# Shaping an antibody interface against thioredoxin-like protein 4A

The target is thioredoxin-like protein 4A from the fungus Colletotrichum, possibly just one domain of it. The binding site centers on a helix near the N-terminus and extends to a second helix and nearby loops and strands.

Target sequence: MGSIVIPHLNSGWHVDQAILSEEERLVVIRFGRDADPSCMQQDEVLYRISERVKNFAVIYVCDIDQVPDFNQMYELYDPCTIMFFFRNKHMMVDFGTGNNNKVRRRHNPS

Starting antibody Fv: VH: QVQLVESGGGVVQPGRSLRLSCAASGFTVSRSFIHWVRQAPGKGLEWVALITGLGGLTYYADSVKGRFTISRDNSKNTVYLQVNTLRAEDTALYYCARQLLSKPEIPQLSGLYWGQGTLVTVSS VL: QSVLTQPPSVSAAPGQMVTISCSGSSSKYANYLFSWYQHLPGTAPKLLIYDNNKRPSGIPDRFSGSKSGTSVTLGITGLQTGDEADYYCGTEGNSDNPKVFGGGTKLTVL

Computed backbone of the complex, before any changes:
């Protein structure tokens, strides 16, 4: 199962560090719950592509109940949300599955 | 030319407050993890507080939670530690420190670059 | 009662080699990254080793770090009288304490 093998970010500072640590690669974070069926479906796709894209992207999962730090900031109210960060700027893309894949210009929109 | 300079320490009575400052140069505080770490006389190093980079999240040691507040002013490239309701056990040399960002399989907090420290003495 | 255990003191003669150990109390530290700091009296602590075995610019190669399981070791060869200092290991802590330090080791150069 993809959710078990994808690296987990277990705190707000791990999320922030993951985003700040990549200057040249896209940072992909699935926010949600491992046991949610839509997260499970997305995680299988993310896992299948992860080796093929490793030079261009790094992929993580984050539990929105254990790490609520970003829920309000990024409006993480859907069961499964995939966000993309590049050079400390966030974006989200709707893949047409009904999941909220938001697109924004900055990681910290202050 | 990376530098951290702490200030704002002094001698105060128990129950009083101070604001410690950490002025940074050679790097941007809003893109850095900044810690406060203290050393009481004759003791080892004790982590106190963290402000994260772009997220701006704040974390505190249990011993100071509710009494200390870390913050930053990006226009001045400065991090602050507001130290309230001071107790005798808060007497220490207070350092600010910049966190190295590490790239393991799961991101982890790594080494620290330190300032010179500012002394807080809580004495009646 | 430190999470990271260091010997309280070590000593050796100028020109000799010394090692300083640091042991984590939990099996989780087997996958953690450790750092070492030199604290000379009257100065700021100085980063000697990060990510278990990496030296920042300006640190001579007579300082080395290694890790085995939950334990890390600082090695110092060619001891000089100026190496007399307190040495601390540090690593990531738990969700309430992002950084933890060992109790420190006093190095005496005889």

Numbering runs sequentially along each chain. Binder residues are marked VH or VL, and unmarked residues belong to the target. All structures and outcomes here are computed, not measured, and real binding may differ. Each step is compared with the template, the best design so far.

## The CDR-H3 and CDR-L3 side of the site

With VH p.Pro107Val and VL p.Ser95Asn, the binder is predicted to bind about as tightly as before. VH Val107 keeps the proline's contacts with Leu9 and Tyr60 but gives up Gln17 and Ala18. VL Asn95 hydrogen-bonds to the Asn10 backbone, where serine only grazed Trp13. Gains and losses may cancel, and the starting design remains the template.

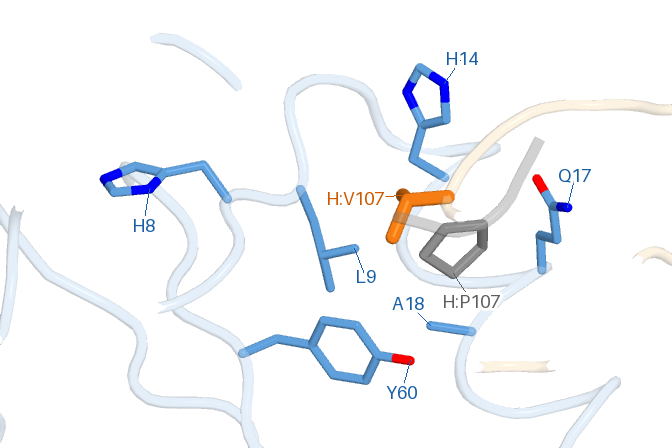
VH p.Pro107Val near Leu9, Gln17, Ala18 and Tyr60, with the old side chain gray, the new one orange and target residues blue. These views use one predicted model apiece and draw its polar contacts as dashes; the text follows the consensus of the predictions, so the two can differ.

My read on VL p.Glu92Asp is a large predicted loss in affinity. VL Glu92 touches His14 and hydrogen-bonds to it, whereas the variant has no reliable modelled complex. Aspartate keeps the charge but is one methylene shorter, so reach may matter.

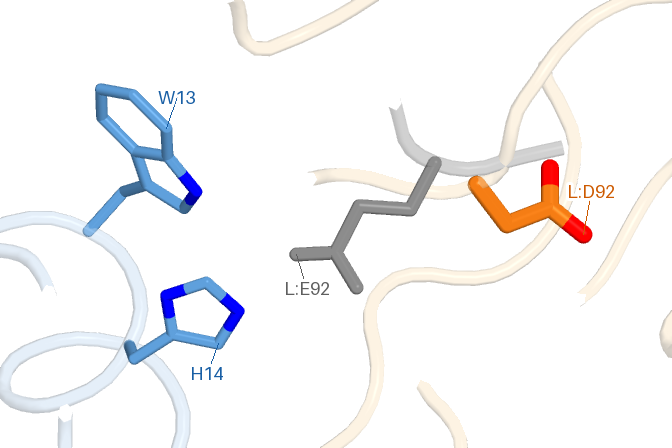
VL p.Glu92Asp beside Trp13 and His14.

Next the binder receives VH p.Phe33Tyr and VH p.Ser102Asn, and severe impairment is predicted. VH Phe33 lies against Trp13, Asp16, Gln17 and Leu20, while the VH Ser102 backbone bonds to Gln17. The variant cannot be placed with confidence. An added hydroxyl could crowd the helix, but either replacement may be responsible.

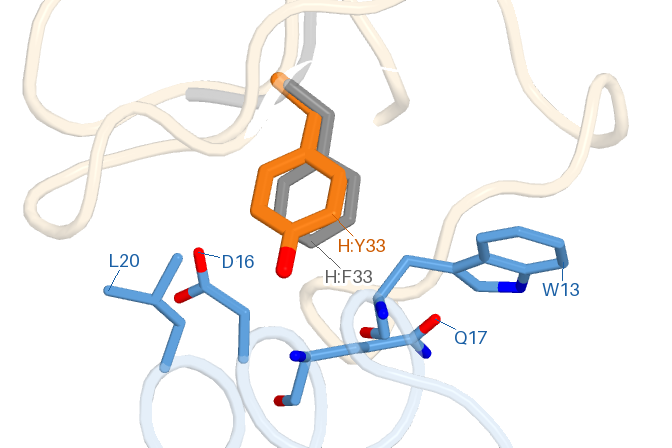
VH p.Phe33Tyr, laid onto the earlier design's pose, with Trp13, Asp16, Gln17 and Leu20.

In the presence of VH p.Lys103Arg and VL p.Glu92Trp, predicted binding is greatly diminished, and no dependable pose emerges. In the template, VH Lys103 touches Ser21. Arginine preserves its charge, whereas tryptophan removes the carboxylate facing His14. The latter looks more disruptive, though it is not tested alone.

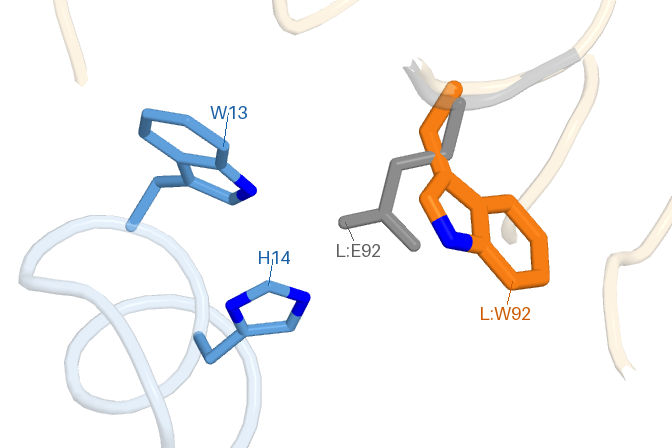
VL p.Glu92Trp, laid onto the earlier design's pose, with Trp13 and His14.

## CDR-H2 and CDR-H3 along the helices

With VH p.Leu57Tyr and VH p.Leu101Phe, the binder is expected to bind far less tightly. VH Tyr57 keeps Phe70 but trades Gly12 and Asp69 for Met73, and VH Phe101 adds Ser21 to its contacts with Gln17 and Leu20. Hydrogen bonds from VH Tyr59 to Trp13 and from VH Ser102 to Gln17 disappear, suggesting that the added bulk displaces neighbors.

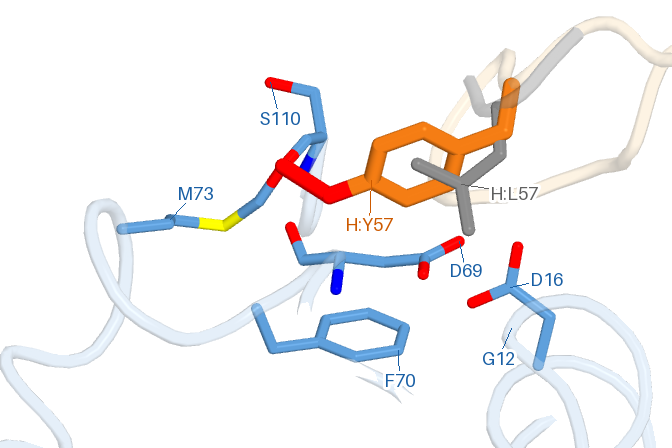
VH p.Leu57Tyr among Gly12, Asp69, Phe70 and Met73.

For VH p.Thr52His, the prediction is a steep drop in affinity. Like threonine, histidine touches Trp13 and hydrogen-bonds to Asp16. Around it, however, VH Gly55 loses its bond to Asp16, VH Leu57 leaves Gly12, and VH Tyr59 loses its bond to the Trp13 backbone. The ring probably preserves its own contacts at the loop's expense.

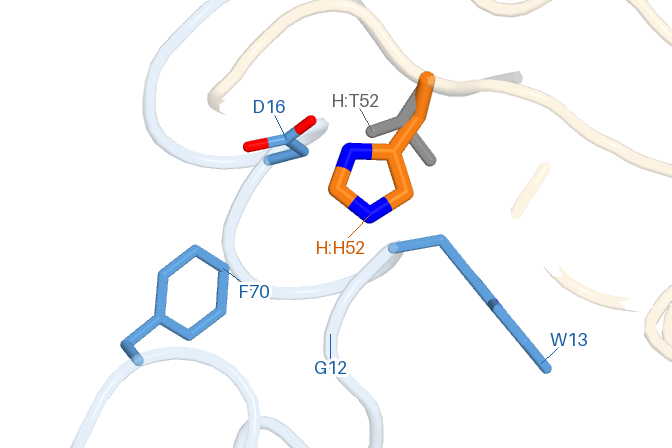
VH p.Thr52His with Gly12, Trp13, Asp16 and Phe70.

The binder is changed by VH p.Thr52Tyr and VH p.Lys103Ser, and computed binding is badly impaired. No trustworthy pose shows what becomes of their contacts with Trp13, Asp16 and Ser21. Crowding at VH 52 would agree with the histidine result, but shortening the lysine may also contribute.

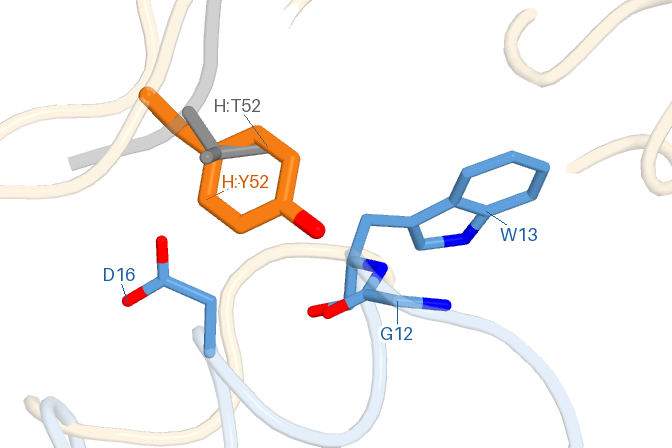
VH p.Thr52Tyr, laid onto the earlier design's pose, with Gly12, Trp13 and Asp16.

In the presence of VH p.Pro107His, modelled binding falls sharply. Proline nestles among Leu9, Gln17, Ala18 and Tyr60, while histidine only brushes His8 and His14. This largely hydrophobic niche seems to accept a compact residue such as proline or valine more readily than a polar ring.

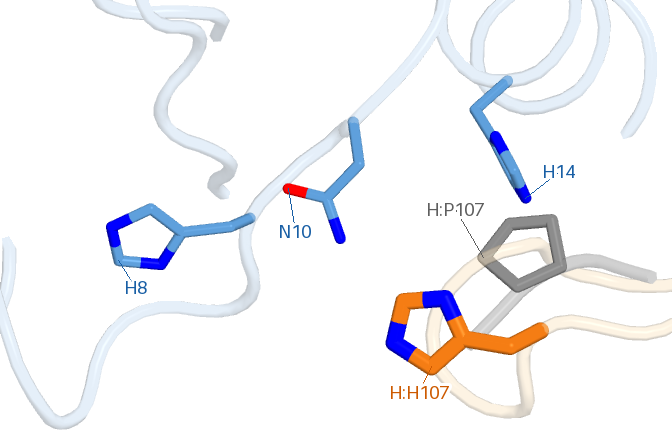
VH p.Pro107His with His8, Asn10 and His14, the old binder laid onto the new pose.

With VH p.Leu109Thr, the binder is predicted to bind much more weakly, and its placement becomes uncertain. VH Leu109 rests against Trp13 and bonds to Gln17 through its backbone. A shorter, more polar side chain probably covers the indole ring poorly.

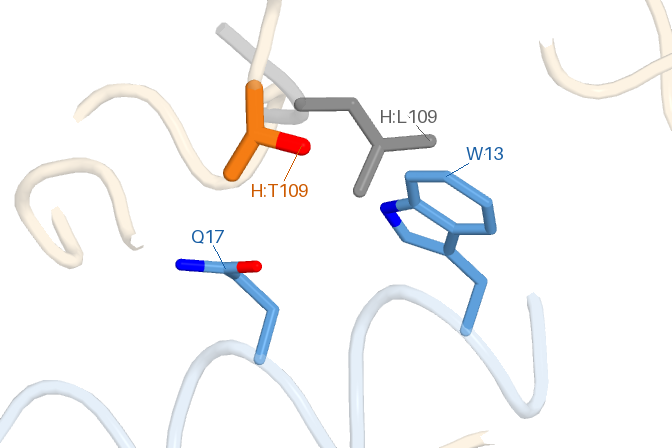
VH p.Leu109Thr beside Trp13 and Gln17.

I read VH p.Leu57Gln as a probable loss in predicted affinity. Glutamine retains Phe70 but loses Gly12 and Asp69, and the VH Ser102 bond to Gln17 also goes. Tyrosine lost these same contacts, which suggests that leucine's branched, nonpolar shape suits the spot.

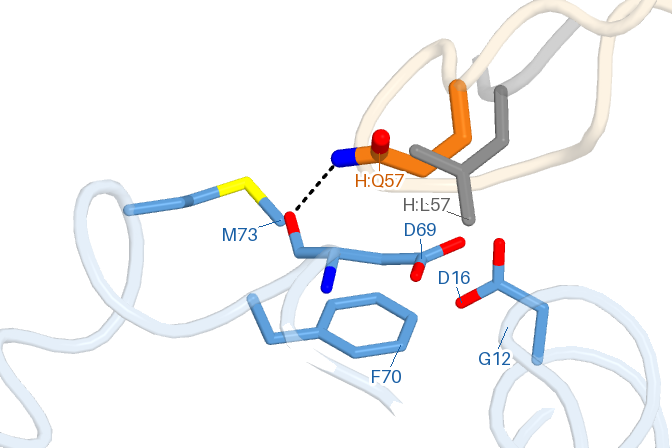
VH p.Leu57Gln near Gly12, Asp69 and Phe70.

The next replacements are VH p.Leu54Phe and VH p.Leu109Ser, and the expected result is severe impairment, without a credible pose. VH Leu54 ordinarily touches Leu20 and Asn88, with its backbone bonded to Asp16. Serine at VH 109 could explain the result as threonine did, so the effect of the phenylalanine is unknown. The starting design is still the template.

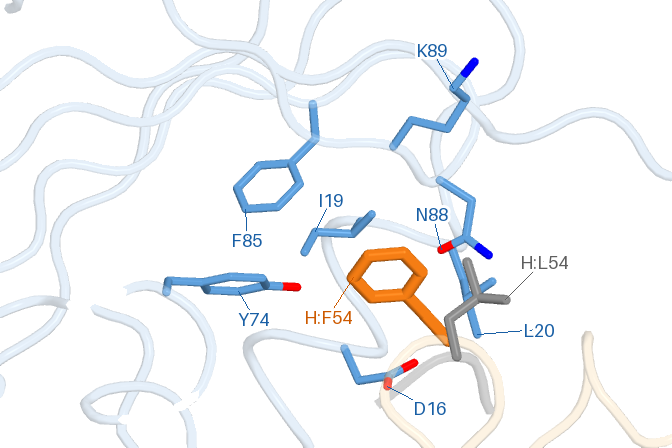
VH p.Leu54Phe near Asp16, Ile19, Leu20 and Asn88.

## The helix face from Trp13 to Leu20

In the presence of VH p.Phe33Ala, predicted binding is enhanced, and this variant becomes the template. Alanine only skims Asp16, Gln17 and Leu20, where phenylalanine pressed against them and Trp13. The bonds from VH Thr52 and VH Gly55 to Asp16 are also lost, so the contacts do not explain the gain. Relief of crowding is one possibility, consistent with the tyrosine variant.

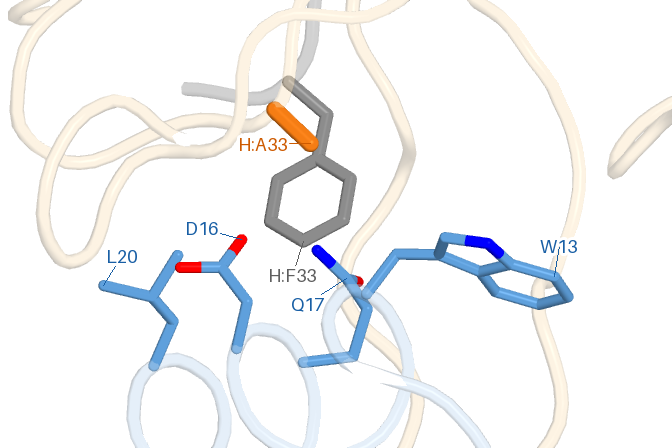
VH p.Phe33Ala facing Trp13, Asp16, Gln17 and Leu20.

With VH p.Thr52Val, the binder is expected to bind far less tightly, and no convincing complex is obtained. Valine is close to threonine in size but lacks its hydroxyl. In this template VH Thr52 touches Trp13 and Asp16 without a hydrogen bond, so a broken bond cannot be the explanation. The position may need both small size and polarity.

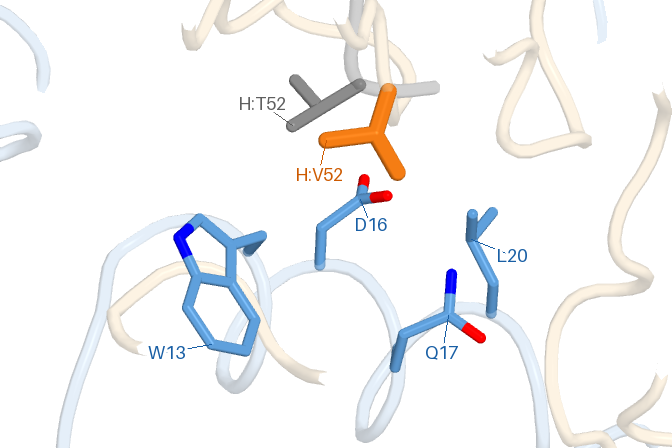
VH p.Thr52Val, laid onto the earlier design's pose, with Trp13, Asp16, Gln17 and Leu20.

My read on VH p.Pro107Ala with VH p.Leu109Ile is a likely loss in computed affinity. Alanine makes only glancing contact with Leu9 and Tyr60, where proline sat firmly. Isoleucine keeps Trp13 and Gln17, although VL Glu92 slips off Trp13. An underfilled niche at VH 107 is plausible, but the two effects cannot be separated.

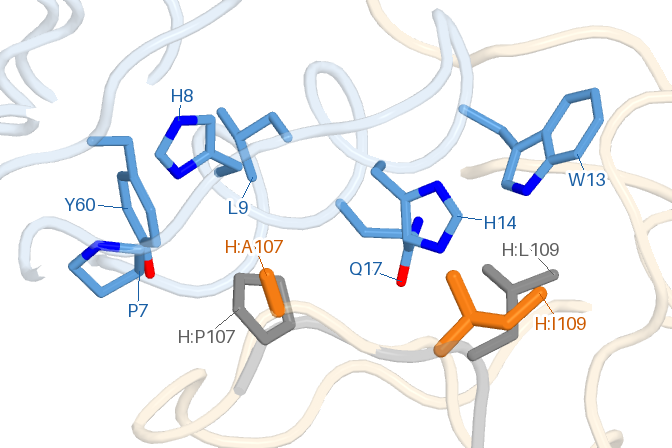
VH p.Pro107Ala and VH p.Leu109Ile with Leu9, Trp13, Gln17 and Tyr60.

## Around Asp16 and Trp13

The binder is changed by VH p.Gly55Phe and VL p.Ser95Lys, and enhanced binding is predicted. Glycine hardly reached Met73, whereas VH Phe55 lies against Asp16, Ile19, Phe70, Met73 and Tyr74 and bonds to Asp16 through its backbone. VL Lys95 replaces serine's faint touch on Trp13 with a backbone bond to it, and also bonds to the Gln66 backbone. Elsewhere, VH Thr52 regains its bond to Asp16 and VH Arg31 bonds to Asn88. Covering a hydrophobic patch and adding polar links could both help, so neither replacement takes sole credit. Both join the template.

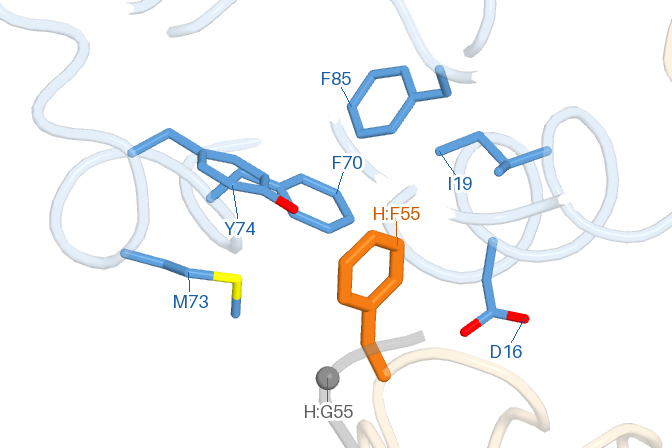
VH p.Gly55Phe among Asp16, Ile19, Phe70, Met73 and Tyr74.

In the presence of VH p.Gly53Met and VL p.Glu92Val, modelled binding is greatly diminished. VH Met53 keeps the backbone bond to Asp16 and adds contact with Leu20, but VH Arg31 loses Asn88. VL Val92 still touches Trp13 yet cannot hydrogen-bond to His14. That loss fits the other results at VL 92, although methionine may share the blame.

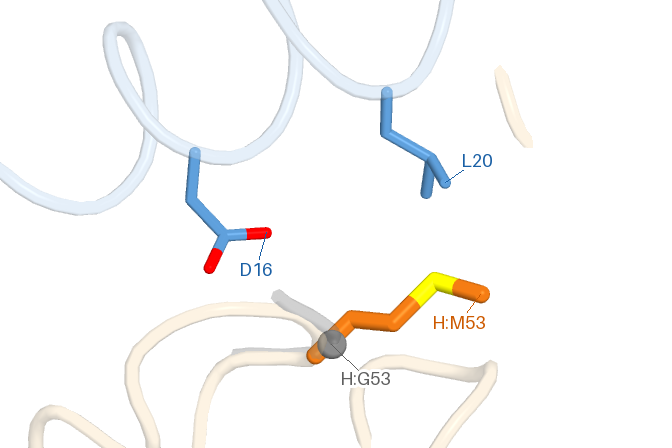
VH p.Gly53Met beside Asp16 and Leu20.

With VH p.Leu109Phe, the binder is predicted to bind about as tightly, and the template stays as it is. Phenylalanine keeps Trp13 and adds Gln17. Neighboring residues gain contacts with Pro7, Gln17 and Ala18, while VH Gln108 loses its backbone bond to Gln17. Either sizeable hydrophobic side chain seems able to cover Trp13.

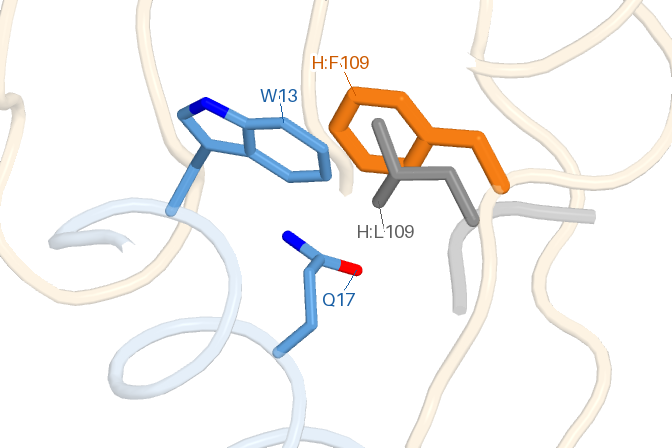
VH p.Leu109Phe beside Trp13 and Gln17.

## The interface as a whole

The best design carries VH p.Phe33Ala, VH p.Gly55Phe and VL p.Ser95Lys. Its interface is modelled with confidence, and it is predicted to bind far better than the starting design.

Final sequence: VH: QVQLVESGGGVVQPGRSLRLSCAASGFTVSRSAIHWVRQAPGKGLEWVALITGLFGLTYYADSVKGRFTISRDNSKNTVYLQVNTLRAEDTALYYCARQLLSKPEIPQLSGLYWGQGTLVTVSS VL: QSVLTQPPSVSAAPGQMVTISCSGSSSKYANYLFSWYQHLPGTAPKLLIYDNNKRPSGIPDRFSGSKSGTSVTLGITGLQTGDEADYYCGTEGNKDNPKVFGGGTKLTVL

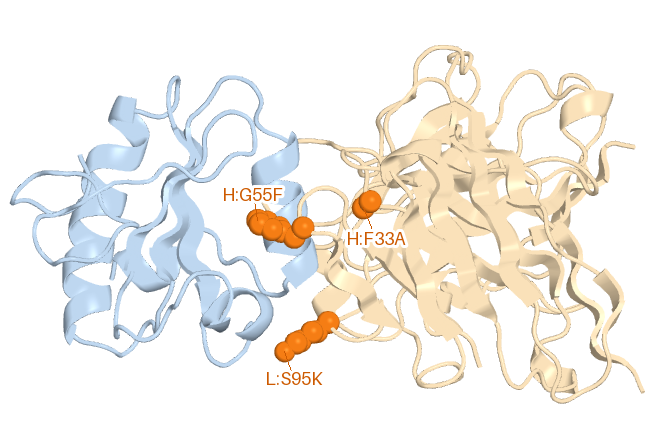
The whole final complex, with the target pale blue, the binder pale orange and side chains that differ from the start as orange spheres.

The predictions favor a binder that surrounds Trp13 with hydrophobic side chains, including leucine or phenylalanine at VH 109, and holds Asp16 with VH Thr52 and the backbone of VH 53 to 55. They favor glutamate at VL 92 for His14, leucine at VH 57 beside Gly12 and Phe70, and a compact nonpolar residue such as proline at VH 107 against Leu9 and Tyr60. Alanine is preferred at VH 33. Phenylalanine at VH 55, on the patch around Phe70, is favored together with lysine at VL 95, reaching Gln66.

The predictions argue against rings at VH 52, histidine at VH 107, small polar residues at VH 109 and glutamine at VH 57. Even conservative replacements of VH Thr52 and VL Glu92 are expected to cost much of the binding.